Scientist: An arginine on a strand of the target lies in a site rich in tyrosine and tryptophan. The target is a Kribbella protein of peptidase inhibitor family I36, and its partner is a 70-residue minibinder.

The target reads: MRVLTTTIAMTGLLAAATAGTTSAVAGPPPVPAPSERHAAAPDGFVYAWDLPGGRGATCRWSGADRDWGDCTSHGTENSMLNRASDLWNNGVHAEYENVDFHWGKDQGGAWACLSRGDSWPNLTTGGQTFSHYYPWSAGKNERIDNNIASHRWSNDAC

The starting binder reads: MKLKITIKMDDEHIQLAIEYPEGKIEEAKKVVKDFTKIFEKLGFKQVQPPRLLQTGDDEYEMIANYEKVN

This is the structural model for those sequences.
């Protein structure tokens, strides 16, 4: 079985597609304790922590990120790539307010959808999986704990 | 303004992905409609409404999926 990928630039406009990359910034620890997240004002960010309970290295994004390897924890070579164990969608109400977390970089492979305002504060015990996929997706039904490589915002309900 | 069209296909599936800037969703929809006619002639059918995704501040993606008709 062969997968063929063809990219066609259409219309009368010339441009190299430059991914407008919203790079992750490893920032200071936020932010309400996990039990208080539901009452927090939306700040427009999706958050990831490498330890459950909002602990450890932190990344947050207002947009998508094709490669979680570009957010590096303090003082280490380790990045958020395949290391997140806590997720929080603190996005604002918007048309594209839900978040797809992908198994692969560049939003490749299977994904898990987290609705605006929701969180998974402990992926080590929560049992969340990459339950959304196409037949050809890599990573189908794998646990998402320590296994997320990219994300983007979605108009779809989870 | 630019549209970037990516097609992945094998014997059983086609995925059409259209990247477009803010304000160009109707042009992306037209591309989906046109390619859907082509893919139907190749023996495929669209299997869900297109997904609508935001990949950057001024970057959106519309993804349509098709499966081989028995």
């Amino acid at each position: 079985m062969r997968v063929l990928t063809t990219t066609i630039a259409m219309t009368g406009l010339l441009a190299a597609a430059t991914a407008g990359t919203t790079s992750a910034v490893a920032g200071p620890p936020p932010v309400p304790a996990p039990s208080e997240r539901h009452a927090a004002a939306p700040d427009g960010f999706v958050y990831a922590w490498d330890l459950p309970g909002g602990r450890g290295a932190t990344c947050r994004w207002s947009g998508a990120d094709r490669d979680w390897g570009d957010c590096t924890s303090h003082g280490t070579e380790n990045s958020m790539l395949n290391r997140a164990s806590d997720l929080w969608n603190n996005g604002v109400h918007a048309e594209y307010e839900n978040v797809d977390f992908h198994w692969g970089k560049d939003q490749g492979g299977a994904w898990a959808c987290l609705s605006r305002g929701d969180s998974w504060p402990n992926l080590t015990t929560g049992g969340q999986t990459f339950s959304h996929y196409y037949p050809w997706s890599a990573g189908k039904n794998e646990r998402i704990d320590n296994n997320i490589a990219s994300h983007r915002w979605s108009n779809d309900a989870c | 303004m630019k549209l970037k069209i990516t097609i992945k296909m094998d014997d059983e599936h086609i995925q059409l992905a259209i990247e477009y800037p803010e304000g160009k969703i109707e042009e992306a929809k037209k591309v989906v409609k046109d390619f859907t006619k082509i893919f139907e002639k190749l023996g495929f059918k669209q299997v869900q409404p297109p997904r609508l995704l935001q990949t950057g501040d001024d970057e959106y993606e519309m993804i349509a999926n098709y499966e081989k008709v028995n």

How do they meet?

Colleague: Every structure and outcome here is a prediction, and no binding has been measured. That arginine is target R152, paired with E61 on binder strand 5. Binder strand 4 makes backbone hydrogen bonds to target W153 and N155, while strand 2 rests against the target loop carrying P135 and W136.

Scientist: If the L53W variant were built, would it outbind the starting design?

Colleague: Probably not; it is predicted to fall far short. Binder L53, on strand 4, lies against target R152 and S154. With tryptophan, this design has no reliable placement, so what the larger ring does is unclear.

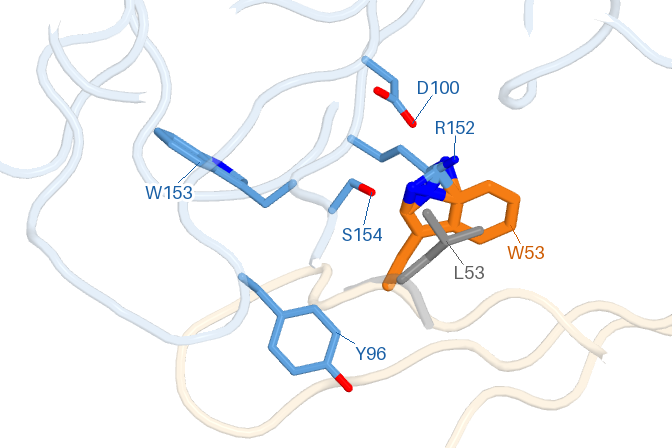
L53W near target R152 and S154, with the old side chain gray, the new one orange and target residues blue. Throughout, dashed lines are the polar contacts of just the one model drawn; some don't hold up in repeat predictions, and the text doesn't count them.

Scientist: After E59P, how well does the binder bind?

Colleague: Much less well, by prediction. E59 on binder strand 5 forms a salt bridge with target R66, and the variant finds no convincing fit. Proline removes both the charge and a backbone hydrogen bond donor, and either could matter.

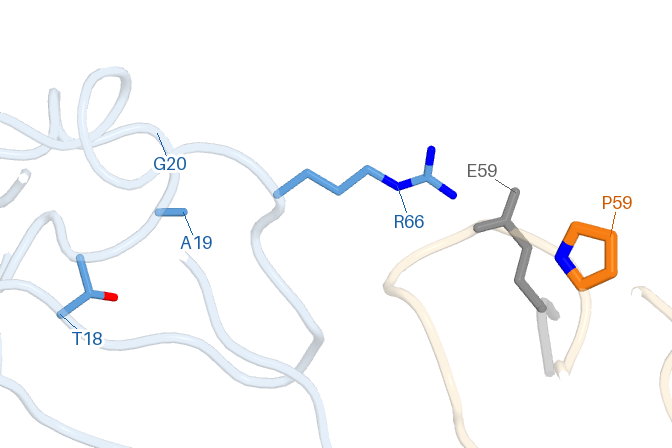
E59P with target R66 nearby.

Scientist: Is E61P+N65D stronger or weaker than the current lead?

Colleague: Far weaker in the model, with no dependable docking. Both swaps are on binder strand 5, where E61 pairs with target R152 and N65 hydrogen-bonds to target Y134. Losing the salt bridge is a plausible cause, but this round cannot separate the swaps.

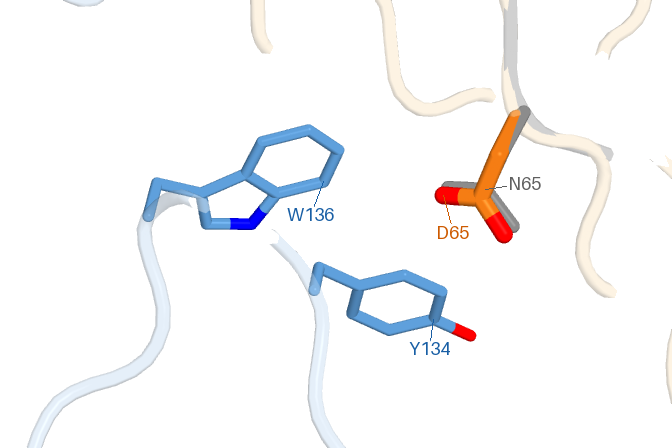
N65D laid onto the earlier pose, beside target Y134 and W136.

Scientist: Q54Y: keep or toss?

Colleague: Toss; predicted binding worsens. Binder Q54, on strand 4, touches target Y96 and shares a backbone hydrogen bond with target W153. Tyrosine preserves both and adds packing against W153, while binder T55 gains a backbone bond to target A64. These contacts don't explain the decline.

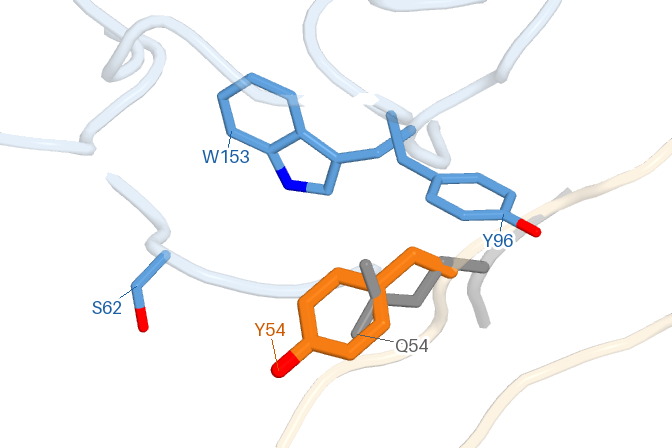
Q54Y beside target Y96 and W153.

Scientist: What's the verdict on V31M+L52P?

Colleague: Unfavorable, with far weaker binding expected and no trustworthy placement. Binder V31, in helix 1, has no lasting target contact. L52, on strand 4, nestles against target Y96 and N155 and bonds to the N155 backbone. Proline could disrupt that pairing, though V31M may contribute.

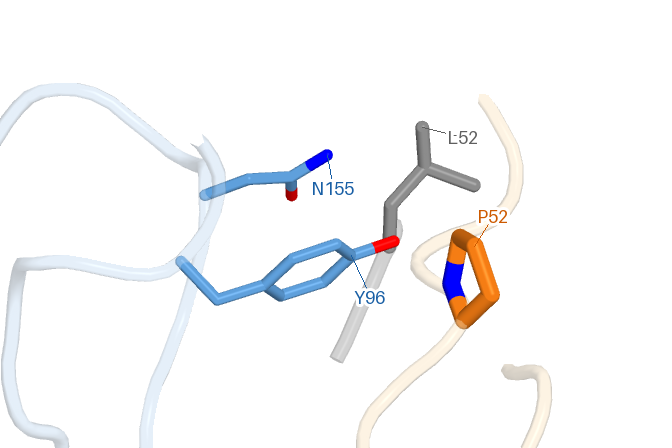
L52P beside target Y96 and N155.

Scientist: Would I7V+L52Y, once built, beat the current lead?

Colleague: Probably not; it is computed to be much worse, and its position on the target is uncertain. Binder I7, on strand 1, makes no consistent target contact. Tyrosine may fit poorly where leucine meets target Y96 and N155, or the smaller valine may loosen the binder's fold.

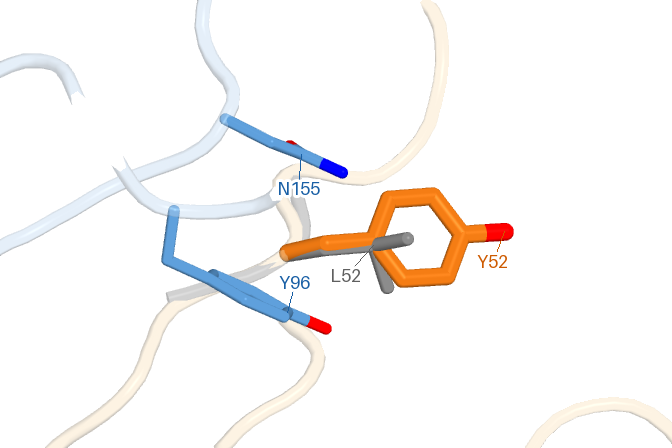
L52Y beside target Y96 and N155.

Scientist: How well does it bind after Q15K?

Colleague: Less well, the prediction says. Binder Q15, on strand 2, leans on target W136. A neutral amide may suit that ring better than a charged amine, but the lysine variant docks too uncertainly to tell.

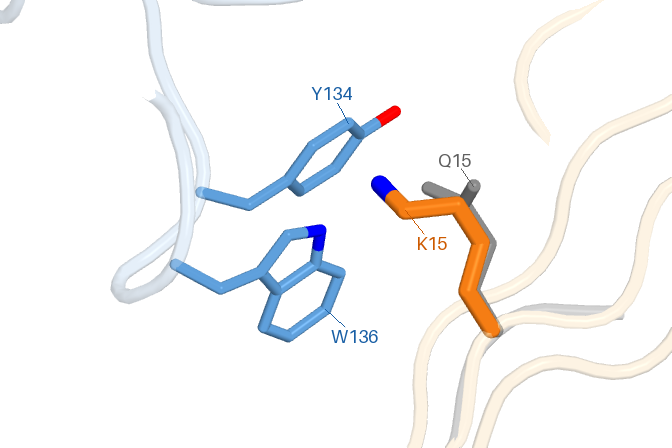
Q15K laid onto the earlier pose, near target Y134 and W136.

Scientist: Does H13M+R51Q make a stronger or weaker binder?

Colleague: A far weaker one, as modelled, with no settled arrangement. Binder H13, on strand 2, contacts target P135 and W136. R51, on strand 4, forms salt bridges with target D100 and D156 and lies against W111. Glutamine cannot supply that positive charge, though either swap could be responsible.

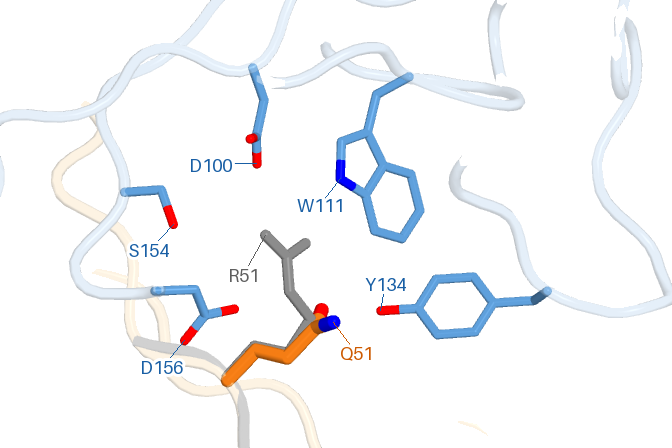
R51Q laid onto the earlier pose, near target D100, W111 and D156.

Scientist: Keep or toss K2T?

Colleague: Keep; predicted binding improves, and this becomes the current lead. Neither lysine nor threonine at this binder loop position holds a contact with the target. The binder shifts on the site, but no direct interaction accounts for the gain.

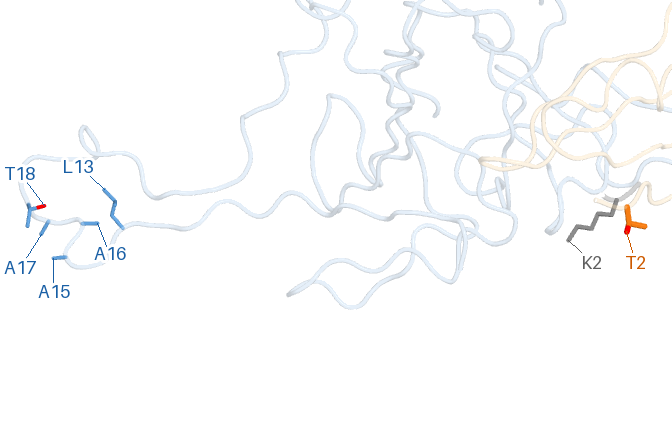
K2T with target A15, A16, A17 and T18.

Scientist: With K2T carried forward, what's the verdict on L53M?

Colleague: Strongly unfavorable for computed binding. Leucine on binder strand 4 sits against target R152 and S154, whereas the methionine variant cannot be placed with confidence. Both are hydrophobic, which suggests that shape or rigidity also matters here.

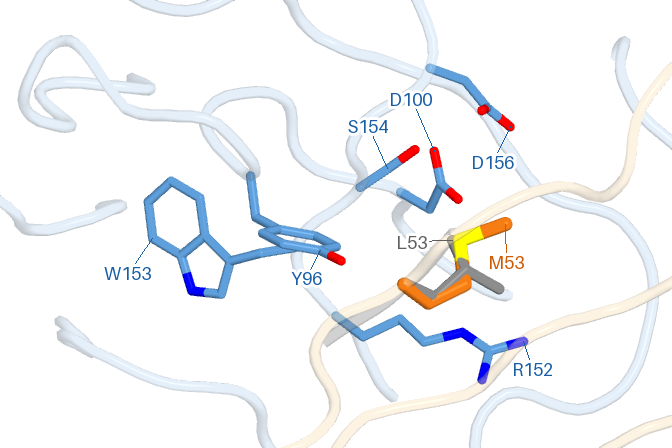
L53M laid onto the earlier pose, near target R152 and S154.

Scientist: Suppose T55N+N65P were made. Would it beat the current lead?

Colleague: Most likely yes, by prediction, so both swaps join K2T. On binder strand 4, N55 retains the hydrogen bond that threonine makes to target R152 in the K2T design. On strand 5, P65 only grazes target Y134, where asparagine lay against it. Meanwhile binder I63 meets Y134, and binder K8 reaches target W136. That new aromatic packing may explain the gain, but neither swap can be credited alone.

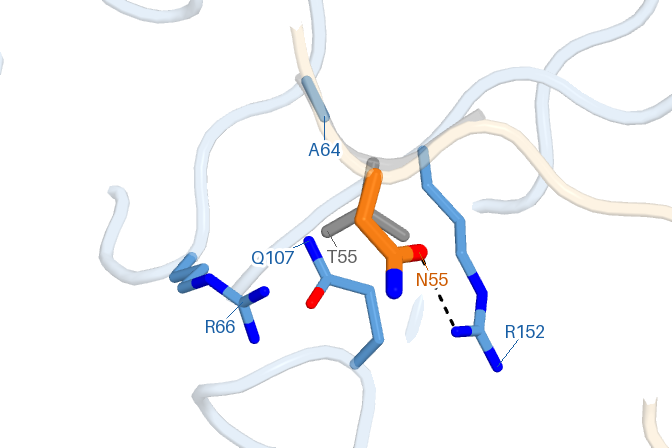
T55N near target Q107 and R152.

Scientist: How well does this new lead bind after Q54Y?

Colleague: Again, less well in the model. Tyrosine keeps the contact with target Y96 and the backbone bond to W153, and adds packing there. But the binder moves, separating its K8 from target W136 and its Q15 from target Y134. Those losses may outweigh both the added contact and the relief of binder R51 leaving the like-charged target R152.

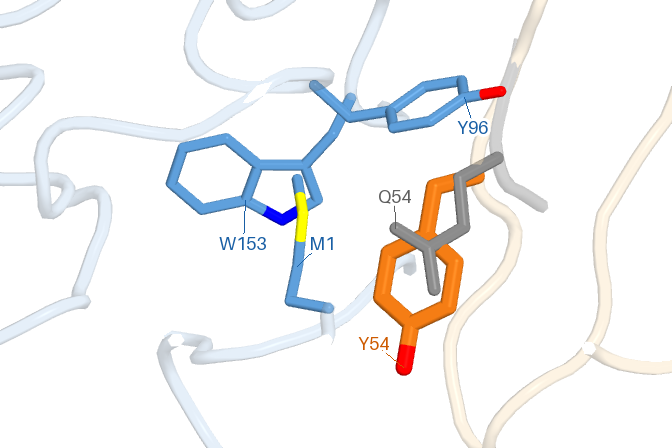
Q54Y with target M1, Y96 and W153.

Scientist: Is E59I+I63M stronger or weaker than the current lead?

Colleague: Predicted to be weaker. On binder strand 5, I59 gives up the salt bridge to target R66, while M63 still touches target Y134. The binder shifts: its Q15 trades contact with Y134 for a hydrogen bond to target W136, and its K8 leaves W136. The lost charge pair is a likely contributor, though it isn't isolated.

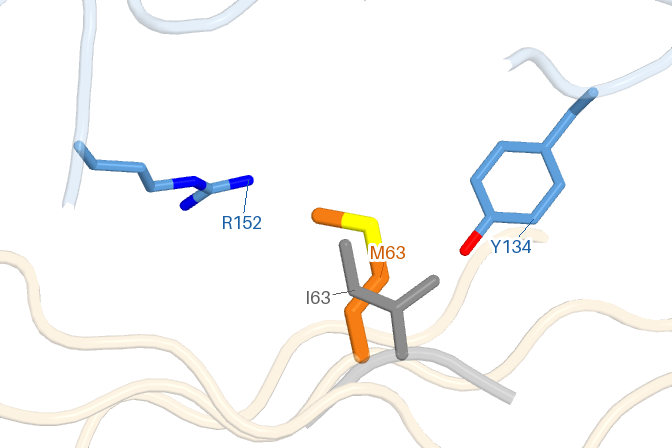
I63M beside target Y134 and R152.

Scientist: D58W: keep or toss, for binding?

Colleague: Either; expected binding is about the same, and the current lead retains D58. Neither side chain engages the target steadily from this binder loop. The pose changes and binder R51 gains a hydrogen bond to target Y134, without evident benefit.

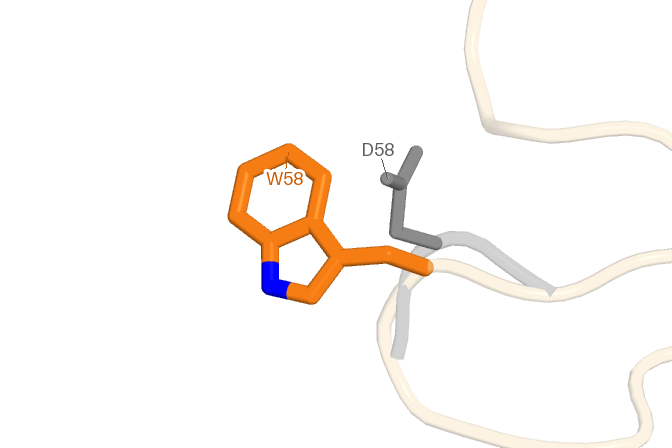
D58W, with no target residue close enough to be drawn.

Scientist: What's the verdict on E59K?

Colleague: Unfavorable, with far weaker predicted binding. The salt bridge to target R66 disappears, and lysine finds no regular partner. Binder K8 and I63 also lose their hold on target W136 and Y134. Alongside the proline and isoleucine variants, this suggests R66 needs an acid opposite it.

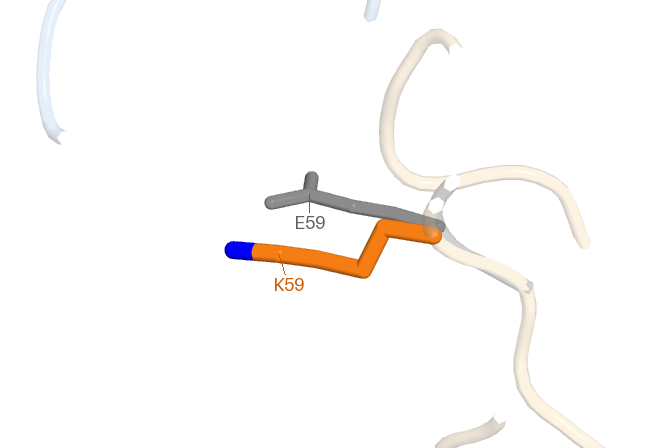
E59K with the old binder laid onto the new pose and no target residue near enough to draw.

Scientist: If E61T were built, would it outdo the current lead?

Colleague: Probably not; the model puts it far behind. Glutamate on binder strand 5 forms a salt bridge with target R152, which the short, neutral threonine hardly reaches. The binder also moves, and its L52 loses packing against target N155. The charge pair appears to help anchor the interface.

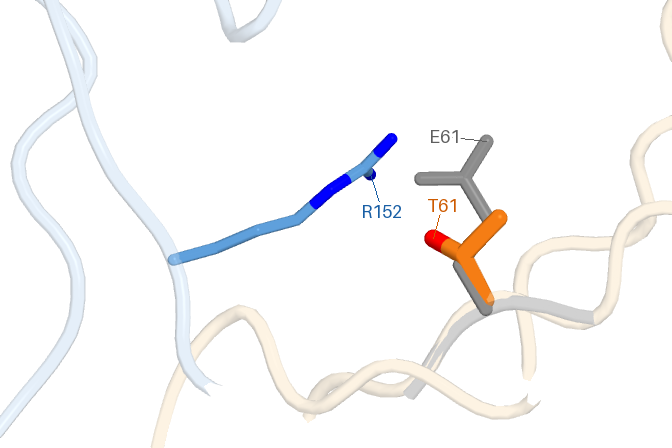
E61T beside target R152, with the old binder laid onto the new pose.

Scientist: After D57Y, how good is the binding?

Colleague: Worse than before, as computed. Neither aspartate nor tyrosine in this binder loop stays in touch with the target, so the contacts leave the result unexplained.

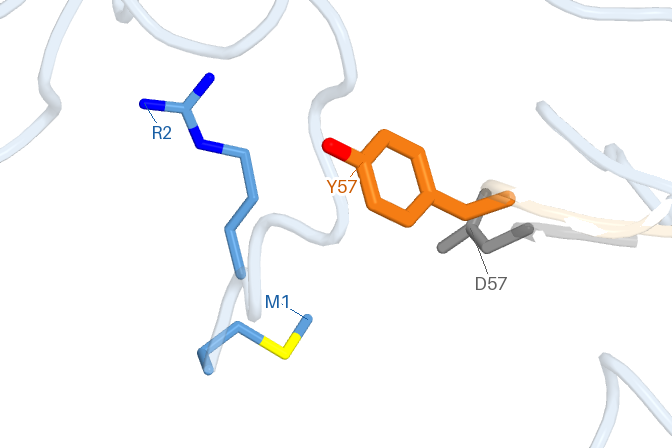
D57Y with target M1 and R2.

Scientist: On the current lead, is L53W stronger or weaker?

Colleague: Stronger, by prediction, and it is kept. Tryptophan preserves leucine's contacts with target R152 and S154, reaches target W111 and Y134, and hydrogen-bonds to target D100. The binder resettles, with its L52 backbone bonding to target S154 and D156 and its N55 backbone to target Q107. Binder R51 loses its salt bridge to D156 but escapes the nearby positive charge of R152. A broad ring with a hydrogen bond donor seems suited to this aromatic, acidic patch. Since the same swap fares far worse in the starting design, its benefit apparently depends on one or more of the swaps kept since.

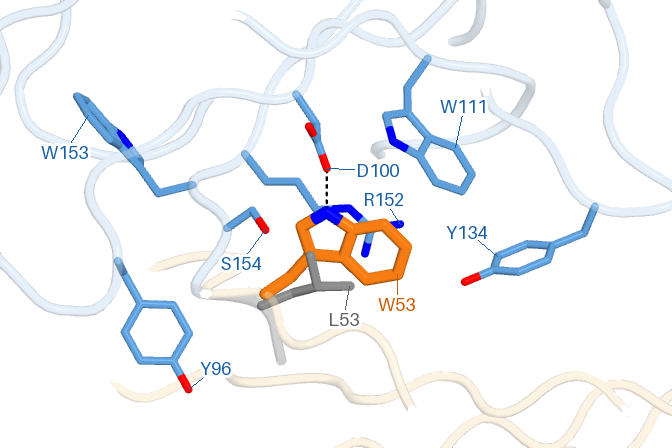
L53W among target D100, W111, Y134, R152 and S154.

Scientist: Which design is best overall?

Colleague: The one carrying K2T+L53W+T55N+N65P. It is predicted to bind far better than the start, with a confidently modelled interface.

Its sequence is: MTLKITIKMDDEHIQLAIEYPEGKIEEAKKVVKDFTKIFEKLGFKQVQPPRLWQNGDDEYEMIAPYEKVN

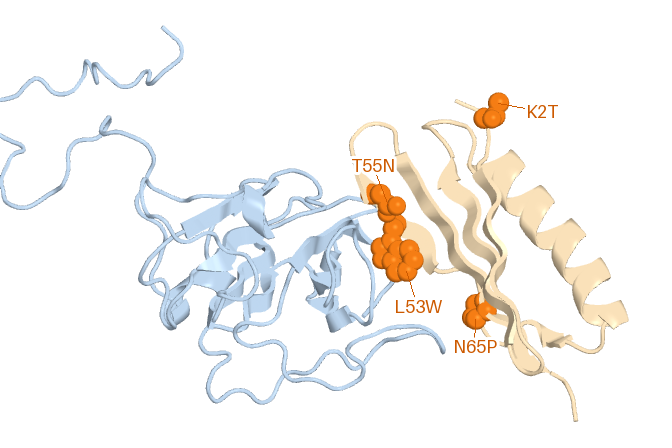
The whole final complex, with the target pale blue, the binder pale orange and side chains that differ from the start as orange spheres.

Scientist: So what does this target want from a binder?

Colleague: The predictions favor a strand that pairs with the target backbone, through binder L52 and Q54 opposite target N155 and W153, with both residues and binder Y60 resting on target Y96. Around it they favor complementary charges: binder E59 for target R66, binder E61 for target R152 and, on less direct evidence, binder R51 for target D100.

At binder position 53, they favor tryptophan reaching target W111, Y134 and D100, though only in the design already carrying K2T+T55N+N65P. Nearby, the polar binder N55 hydrogen-bonds to target R152. The target loop from Y134 to W136 is covered by binder K8, D10, H13, Q15, I63 and P65.

On the binder, the predictions argue against removing either glutamate, and against tyrosine at 54 or 57, methionine at 53 and lysine at 15. Replacing L52 also looks risky, although it only changes alongside other swaps. Variants with proline at 52, 59 or 61 fare badly, yet proline at 65 is accommodated, so each side chain has to be judged in its own position and against the rest of the sequence.